User: The site on this target, a tetratricopeptide protein from Nostoc or perhaps one domain of it, has a tyrosine on a loop beside a patch of strands. What holds a minibinder there?

Target: MFLQGHEDWVNSVAFSPDGQRIVSGSNDKTVRLWDVNGQPIGQPFVGHEDWVRSVAFSPDSQRIVSGSDDETIRIWDATTGDCLRVISYKFCAGLNITGVTGLTSAQRIALKLMGAIDNS

Starting binder: SKVSEKKLRRLFRAFHVVLVARIESGDDDGKEAVREVARKFLEEDLGLEDLSDEEVDAFIEENFGMSIEQIKALVRAPYAQ

Backbone model:
Amino acid sequence: MFLQGHEDWVNSVAFSPDGQRIVSGSNDKTVRLWDVNGQPIGQPFVGHEDWVRSVAFSPDSQRIVSGSDDETIRIWDATTGDCLRVISYKFCAGLNITGVTGLTSAQRIALKLMGAIDNS
Amino acid sequence: SKVSEKKLRRLFRAFHVVLVARIESGDDDGKEAVREVARKFLEEDLGLEDLSDEEVDAFIEENFGMSIEQIKALVRAPYAQ
């Protein structure tokens, strides 16, 4: 069931641990909050530059974490919608694993997600 | 293998997000959160239900070449600085 208000596919939906809210992430590049009846809370969280693939609440329900194809994770204040932090996946930036042996396909995927270059 | 590289990348990203959420709250133990994400994927994408913790852990290790503890360490490394 799509939550109304997103302008493209919704990729991820999660309840807050306190059970009071729903967070969603979408191909429209936004994160949105909803009450448990599906009504929007506040404005969309804007800042991601590509599809938002995954969203979650922090365990205390005070923050939202989102991951995007723009190769960042963003941390949002769940009350104000302010972006508090931008974290790059790319701590492996500059690492070239092209032709490196001893890595499984899954390990190569994880390293590339973290910024490694693999031109194979 | 039944699981495509594209699906594995999506799954790993979801692991990363839930682990960062734990770190952000000062709770470093994300093992159950990773299992929950994997279990939902196994159910929704592969139709596999009622898997034990050991079966979920084995799926992760077989497909990523890493245990949950190794995935946690990889994600946590930037925060140790």
């Amino acid at each position: 069931m799509f939550l109304q208000g997103h302008e493209d596919w919704v990729n991820s939906v999660a309840f807050s641990p306190d059970g009071q809210r729903i967070v969603s992430g979408s191909n429209d590049k936004t994160v949105r909050l909803w009450d448990v009846n599906g009504q929007p809370i506040g404005q969309p969280f804007v800042g991601h530059e590509d599809w938002v693939r995954s969203v979650a609440f922090s365990p205390d329900s005070q923050r939202i974490v989102s991951g995007s194809d723009d190769e960042t994770i963003r941390i949002w204040d769940a009350t104000t919608g302010d972006c508090l932090r931008v974290i790059s996946y790319k701590f492996c930036a500059g690492l070239n694993i092209t032709g490196v042996t001893g890595l499984t396909s899954a390990q190569r995927i994880a390293l590339k997600l973290m910024g490694a270059i693999d031109n194979s | 293998s039944k699981v495509s590289e594209k699906k594995l990348r999506r799954l790993f990203r979801a692991f990363h997000v839930v682990l960062v959420a734990r770190i952000e709250s000062g709770d470093d133990d994300g093992k159950e959160a990773v299992r929950e994400v994997a279990r939902k994927f196994l159910e929704e994408d592969l139709g596999l239900e009622d898997l034990s913790d050991e079966e979920v852990d084995a799926f992760i290790e077989e497909n990523f070449g890493m245990s949950i503890e190794q995935i946690k360490a990889l994600v946590r490394a930037p925060y140790a600085q």

Model: That tyrosine, Y89, meets the binder's first helix, which also lies across the target's V65, I73 and I75. Every structure here is computed, and every verdict on binding is a prediction from a modelled interface.

User: The binder's R13 touches the target's Y89 and forms a salt bridge with D69, but sits near positive R53. Binder F64 grazes the target's T104, A106 and Q107. Does R13H/F64N enhance binding?

Model: No, predicted binding drops, and the variant cannot be placed reliably. Losing the salt bridge may matter, but either mutation could be responsible.

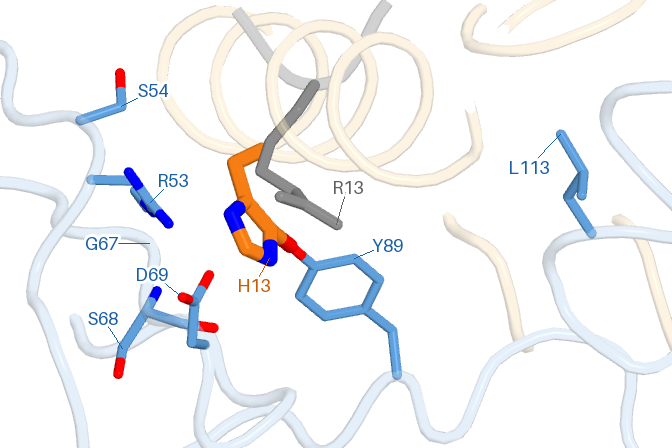
R13H near the target's R53, D69 and Y89, with the old side chain gray, the new one orange and target residues blue. Dashes in these pictures mark polar contacts in a single prediction; the text follows the consensus of the predictions, so the two can differ.

User: The binder's R22 rests on the target's P59. Can I order R13T/R22I without worrying about losing binding?

Model: No, binding is expected to fall, and no dependable pose emerges. Threonine may be too short to replace arginine's contacts, though its effect is mixed with that of R22I.

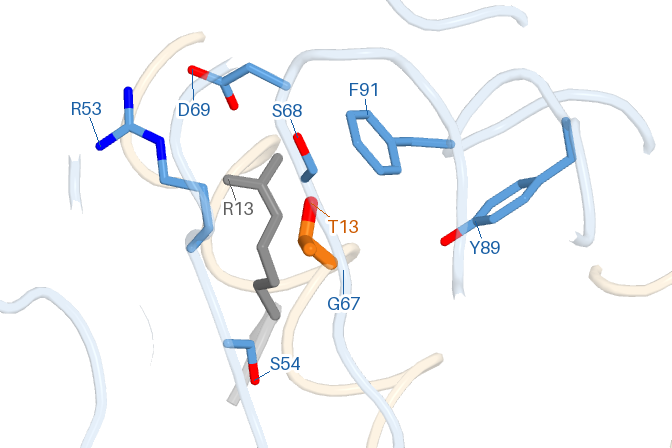
R13T beside the target's R53, D69 and Y89.

User: The binder's R9 lies near the target's K112, also positive. True or false: R9M strengthens binding.

Model: False; predicted binding is essentially unchanged. Methionine removes the like charge and rests on the target's L113, apparently for little gain.

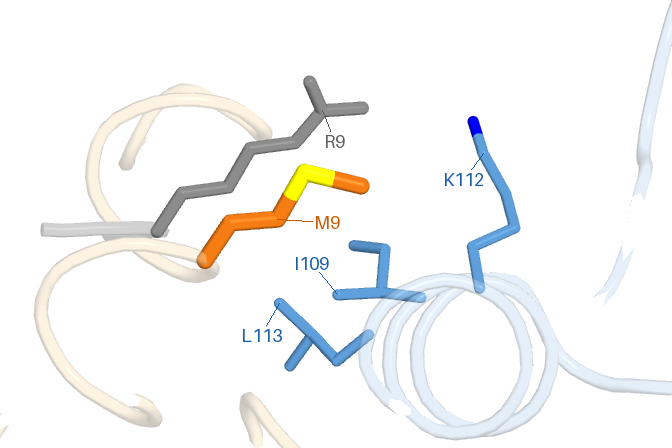
R9M with the target's I109, K112 and L113.

User: The binder's loop residues G65 and M66 brush the target's helix around Q107. Say what G65L/M66Y does to the interaction.

Model: It loosens the modelled interaction, leaving the pose uncertain. The loop may need glycine's flexibility or lack room for larger side chains.

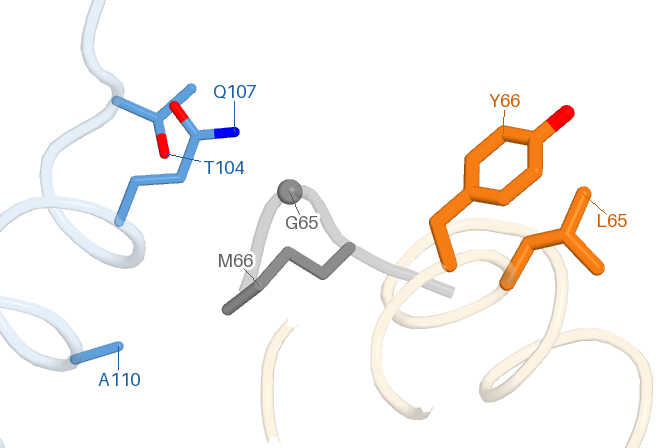
G65L/M66Y laid onto the earlier pose, near the target's T104, Q107 and A110.

User: The binder's V17 sits against the target's S54, V55 and V65. Does V17H/F64M weaken or strengthen the association?

Model: It is predicted to weaken it, with no trustworthy placement. A larger, polar ring plausibly fits poorly against those strands, but F64M could contribute.

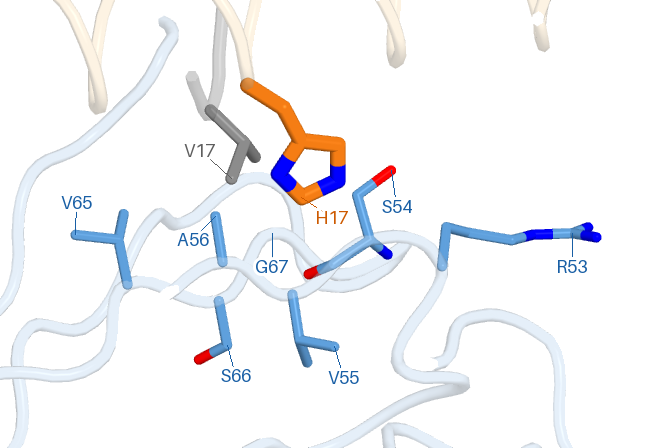
V17H laid onto the earlier pose, among the target's S54, V55 and V65.

User: Back at the binder's R9, near the target's K112, state whether R9K is favourable or unfavourable.

Model: Unfavourable in the prediction, and the pose becomes unreliable. The starting contacts do not explain why lysine fares worse than both arginine and methionine.

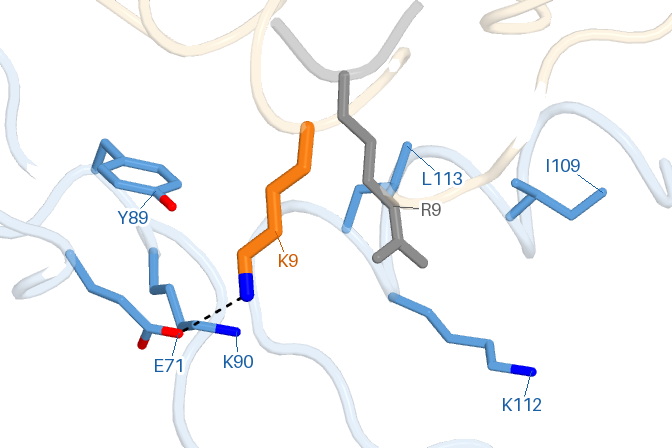
R9K near the target's E71, Y89 and K112.

User: The binder's A21 touches the target's V65, while binder M66 skims the target's Q107 and A110. Does A21Q/M66I enhance binding?

Model: No, it reduces predicted binding and gives no convincing complex. Glutamine may crowd a spot suited to alanine, or branched isoleucine may disturb the loop.

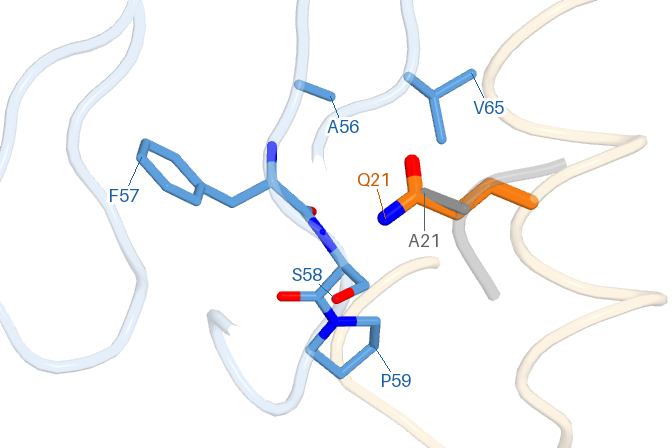
A21Q laid onto the earlier pose, near the target's A56, P59 and V65.

User: The binder's H16 contacts the target's I73 and Y89. Can I safely order H16Y/F64Y, which also changes the lightly touching F64?

Model: No, the model expects weaker binding and cannot settle on a pose. Each new hydroxyl might lack a partner, though neither is tested alone. The baseline is still the starting design.

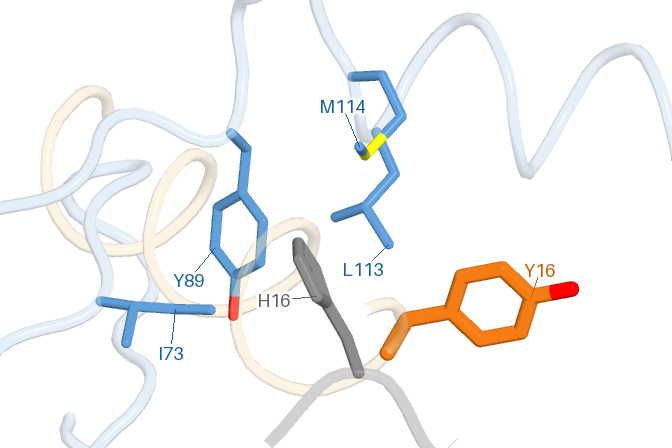
H16Y laid onto the earlier pose, beside the target's I73 and Y89.

User: The binder's R13 still has its salt bridge to the target's D69 and hydrogen bond to Y89, with R53 nearby. True or false: R13L strengthens binding.

Model: True, predicted binding improves greatly, and this becomes the baseline. Leucine gives up those polar bonds but nestles against the target's R53, G67, S68, I73 and Y89. Relief of charge repulsion probably helps. Histidine and threonine also removed the charge, albeit alongside other mutations, so leucine's nonpolar shape may matter too.

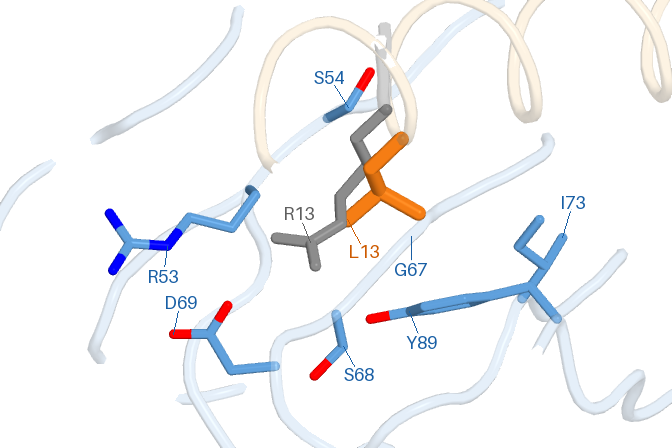
R13L among the target's R53, G67, S68, I73 and Y89.

User: In this baseline, the binder's L74 touches the target's F91 and M114. Say what L74Q does.

Model: Nothing notable; the modelled interaction holds, and the baseline stays. Glutamine keeps the target's M114 but loses F91, while binder V17 loses the target's S66. Those contacts seem dispensable here.

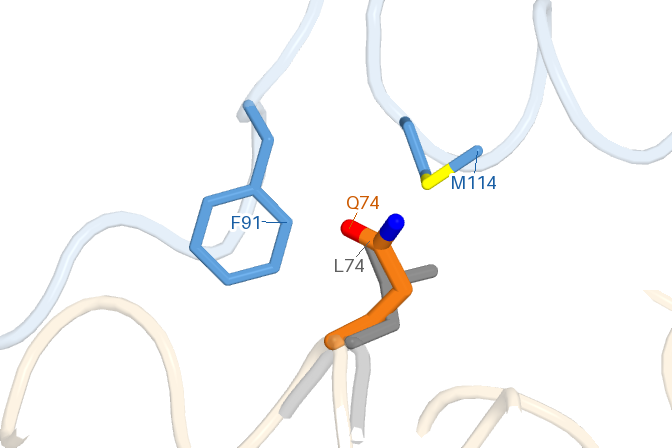
L74Q beside the target's F91 and M114.

User: The binder's H16 now meets the target's I73, Y89 and F91. Does H16F weaken or strengthen the association?

Model: Neither, by the prediction, so it is not kept. Phenylalanine touches the same residues, suggesting that histidine's polar atoms add little.

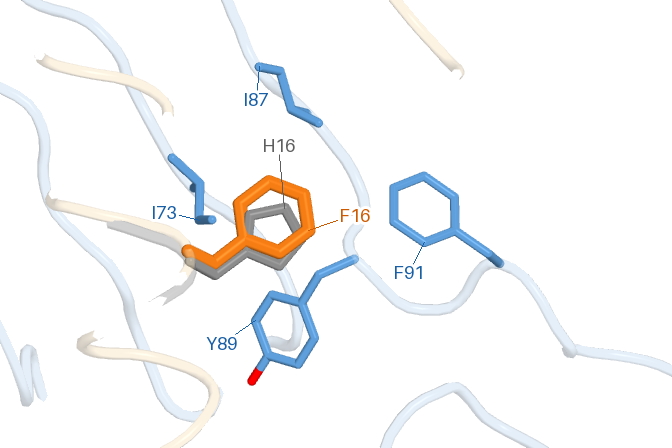
H16F with the target's I73, Y89 and F91.

User: Next to that histidine, the binder's V20 lies on the target's V65 and I75. State whether H16A/V20I is favourable or unfavourable.

Model: Favourable in the model, and both mutations carry forward. Alanine retains only the target's F91, while isoleucine reaches V65, I73, I75 and I87. Elsewhere, binder F12 gains the target's F91, binder F64 meets the target's A110, and binder G65 makes a backbone hydrogen bond to the target's Q107. Shrinking one side chain while enlarging its neighbour may seat the helix better, but the credit belongs to the pair.

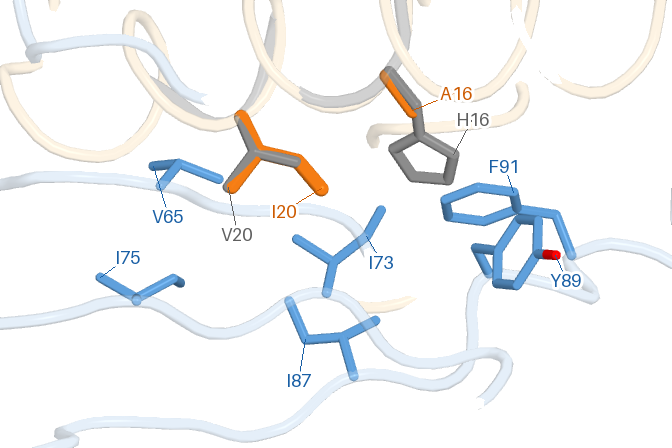
H16A/V20I against the target's V65, I73, I75, I87 and F91.

User: The binder's loop residue D27 hardly reaches the target's P59. Does D27E enhance binding?

Model: No, predicted binding is unaltered, so D27 stays. The longer glutamate does rest on that proline, but such a peripheral contact probably offers little.

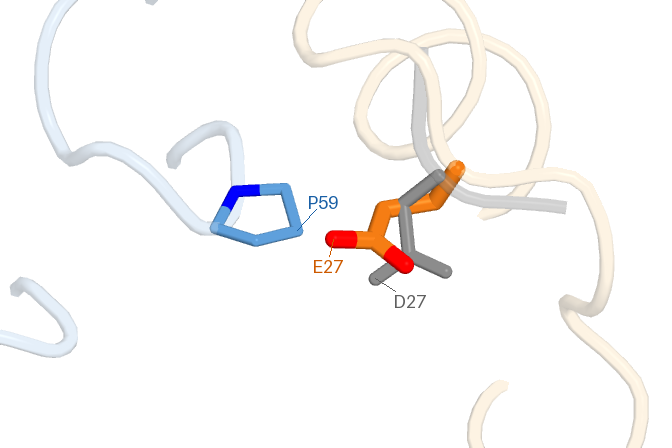
D27E near the target's P59.

User: The binder's M66 now leans on the target's M114. Can I order M66V without worrying about losing binding?

Model: No, binding is predicted to drop sharply. Valine only grazes the target's Q107. Binder R10, F12 and S25 lose the target's R53, F91 and D60 respectively, although binder E24 and Y79 gain polar bonds to the target's R85. Methionine's long, flexible chain seems to suit this loop, consistent with the earlier tyrosine and isoleucine variants.

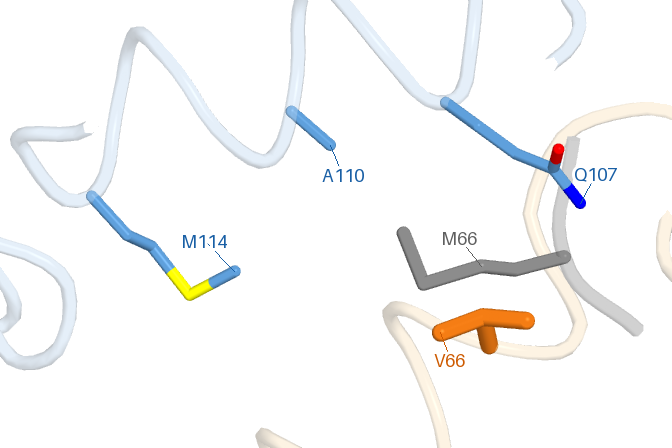
M66V with the target's Q107, A110 and M114.

User: The binder's N63 just brushes the target's A106, and binder M66 again starts on the target's M114. True or false: N63L/M66Y strengthens binding.

Model: False; modelled binding gets much weaker and the pose shifts. Binder L63 and L8 pick up the target's A106, but tyrosine merely skims the target's L111. Binder F12 and L13 lose the target's F91 and I73, and the hydrogen bond to its Q107 disappears. Replacing methionine is a likely cause, though N63L may share it.

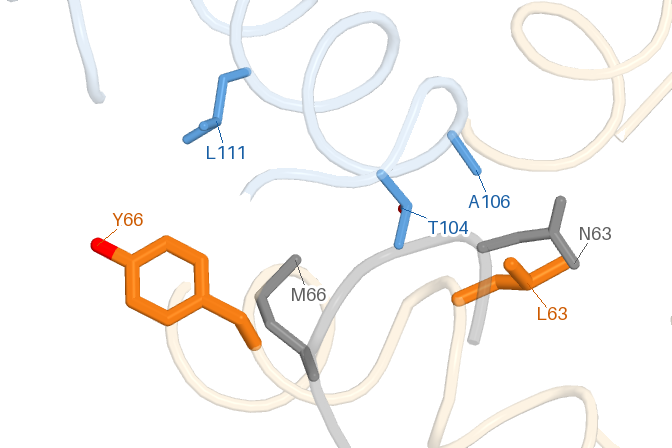
N63L/M66Y near the target's T104, A106 and L111, with the old binder laid onto the new pose.

User: The binder's R22 remains on the target's P59. Say what R22Q does.

Model: The predicted interaction holds about steady, and the baseline is unchanged. Glutamine keeps the proline contact, and binder V17 adds the target's I73. A positive charge seems unnecessary here.

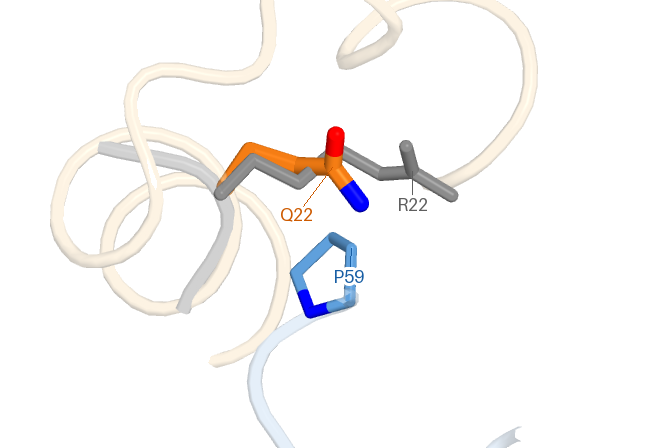
R22Q beside the target's P59.

User: The binder's A14 grazes the target's S54, and binder L74 contacts the target's F91, C92 and M114. Does A14R/L74A weaken or strengthen the association?

Model: It weakens it greatly in the prediction. The binder shifts, with arginine against the target's S54 and the backbones of binder A74 and A77 bonding to the target's R85. Contacts with the target's P59, Q107 and A110 are lost. Arginine may push the helix aside, or alanine may be too small where glutamine sufficed.

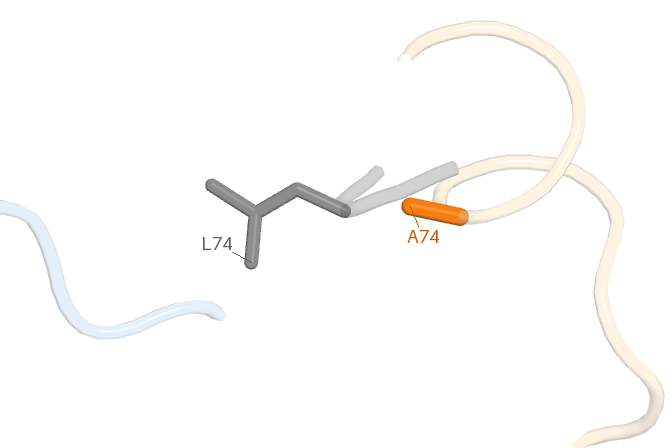
L74A, with the old binder laid onto the new pose and no target residue close enough to draw.

User: The binder's P78 rests on the target's F91, and binder R22 on the target's P59. State whether R22Y/P78G is favourable or unfavourable.

Model: It is computed to be favourable, and both mutations are kept. Tyrosine stays on the proline, while glycine only skims the target's I87 and F91. Binder V17 gains the target's I73, and binder Y79 stops packing against the target's R85. An aromatic ring often suits proline, and glycine may relax the binder's fourth helix, but neither effect is isolated.

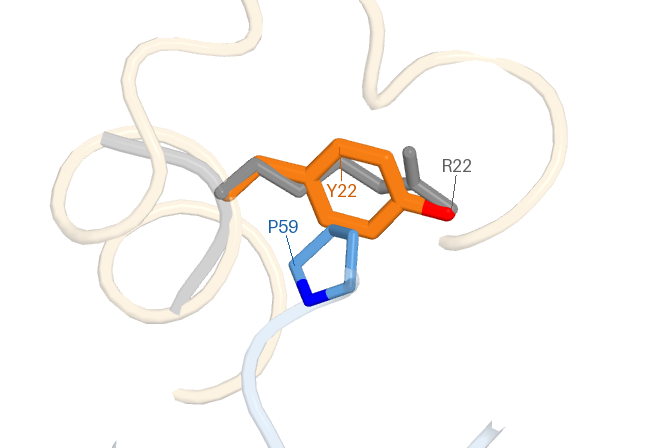
R22Y against the target's P59.

User: Which design comes out best overall?

Model: The one carrying R13L/H16A/V20I/R22Y/P78G, with a confidently modelled interface and far better predicted binding than the start.

Final binder: SKVSEKKLRRLFLAFAVVLIAYIESGDDDGKEAVREVARKFLEEDLGLEDLSDEEVDAFIEENFGMSIEQIKALVRAGYAQ

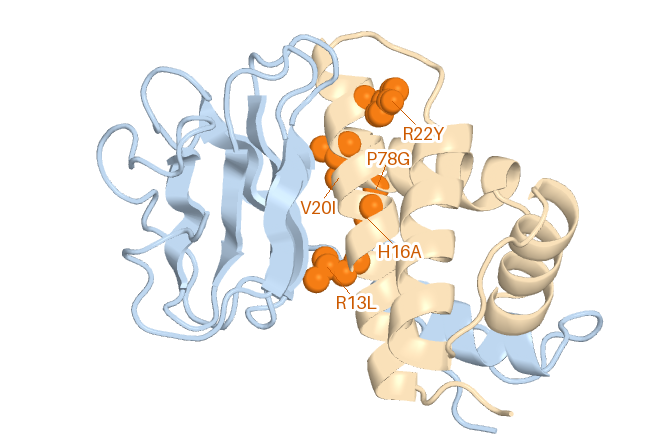
The whole final complex, with the target pale blue, the binder pale orange and side chains that differ from the start as orange spheres.

User: What does this target want from a binder?

Model: The predictions favour a largely nonpolar face on the binder's first helix. The clearest gain is leucine at position 13, between the target's R53, I73 and Y89. Binder V17, I20 and A21 cover the strands around the target's V65, with small A16 favoured together with I20. Binder F12 meets the target's F91 and M114, and binder Y22, favoured together with G78, covers the target's P59.

Polar contacts flank that face. In the final model, binder R9 bonds to the target's E71 and Y89, binder E24 pairs with the target's R63, and the backbones of binder G65 and Y79 bond to the target's Q107 and R85.

The predictions argue for keeping the binder's M66 and avoiding valine there, lysine at 9 and arginine at 13. Larger residues at binder positions 14, 17, 21 and 65, and replacements of F64, also look risky, though that evidence comes only from paired mutations.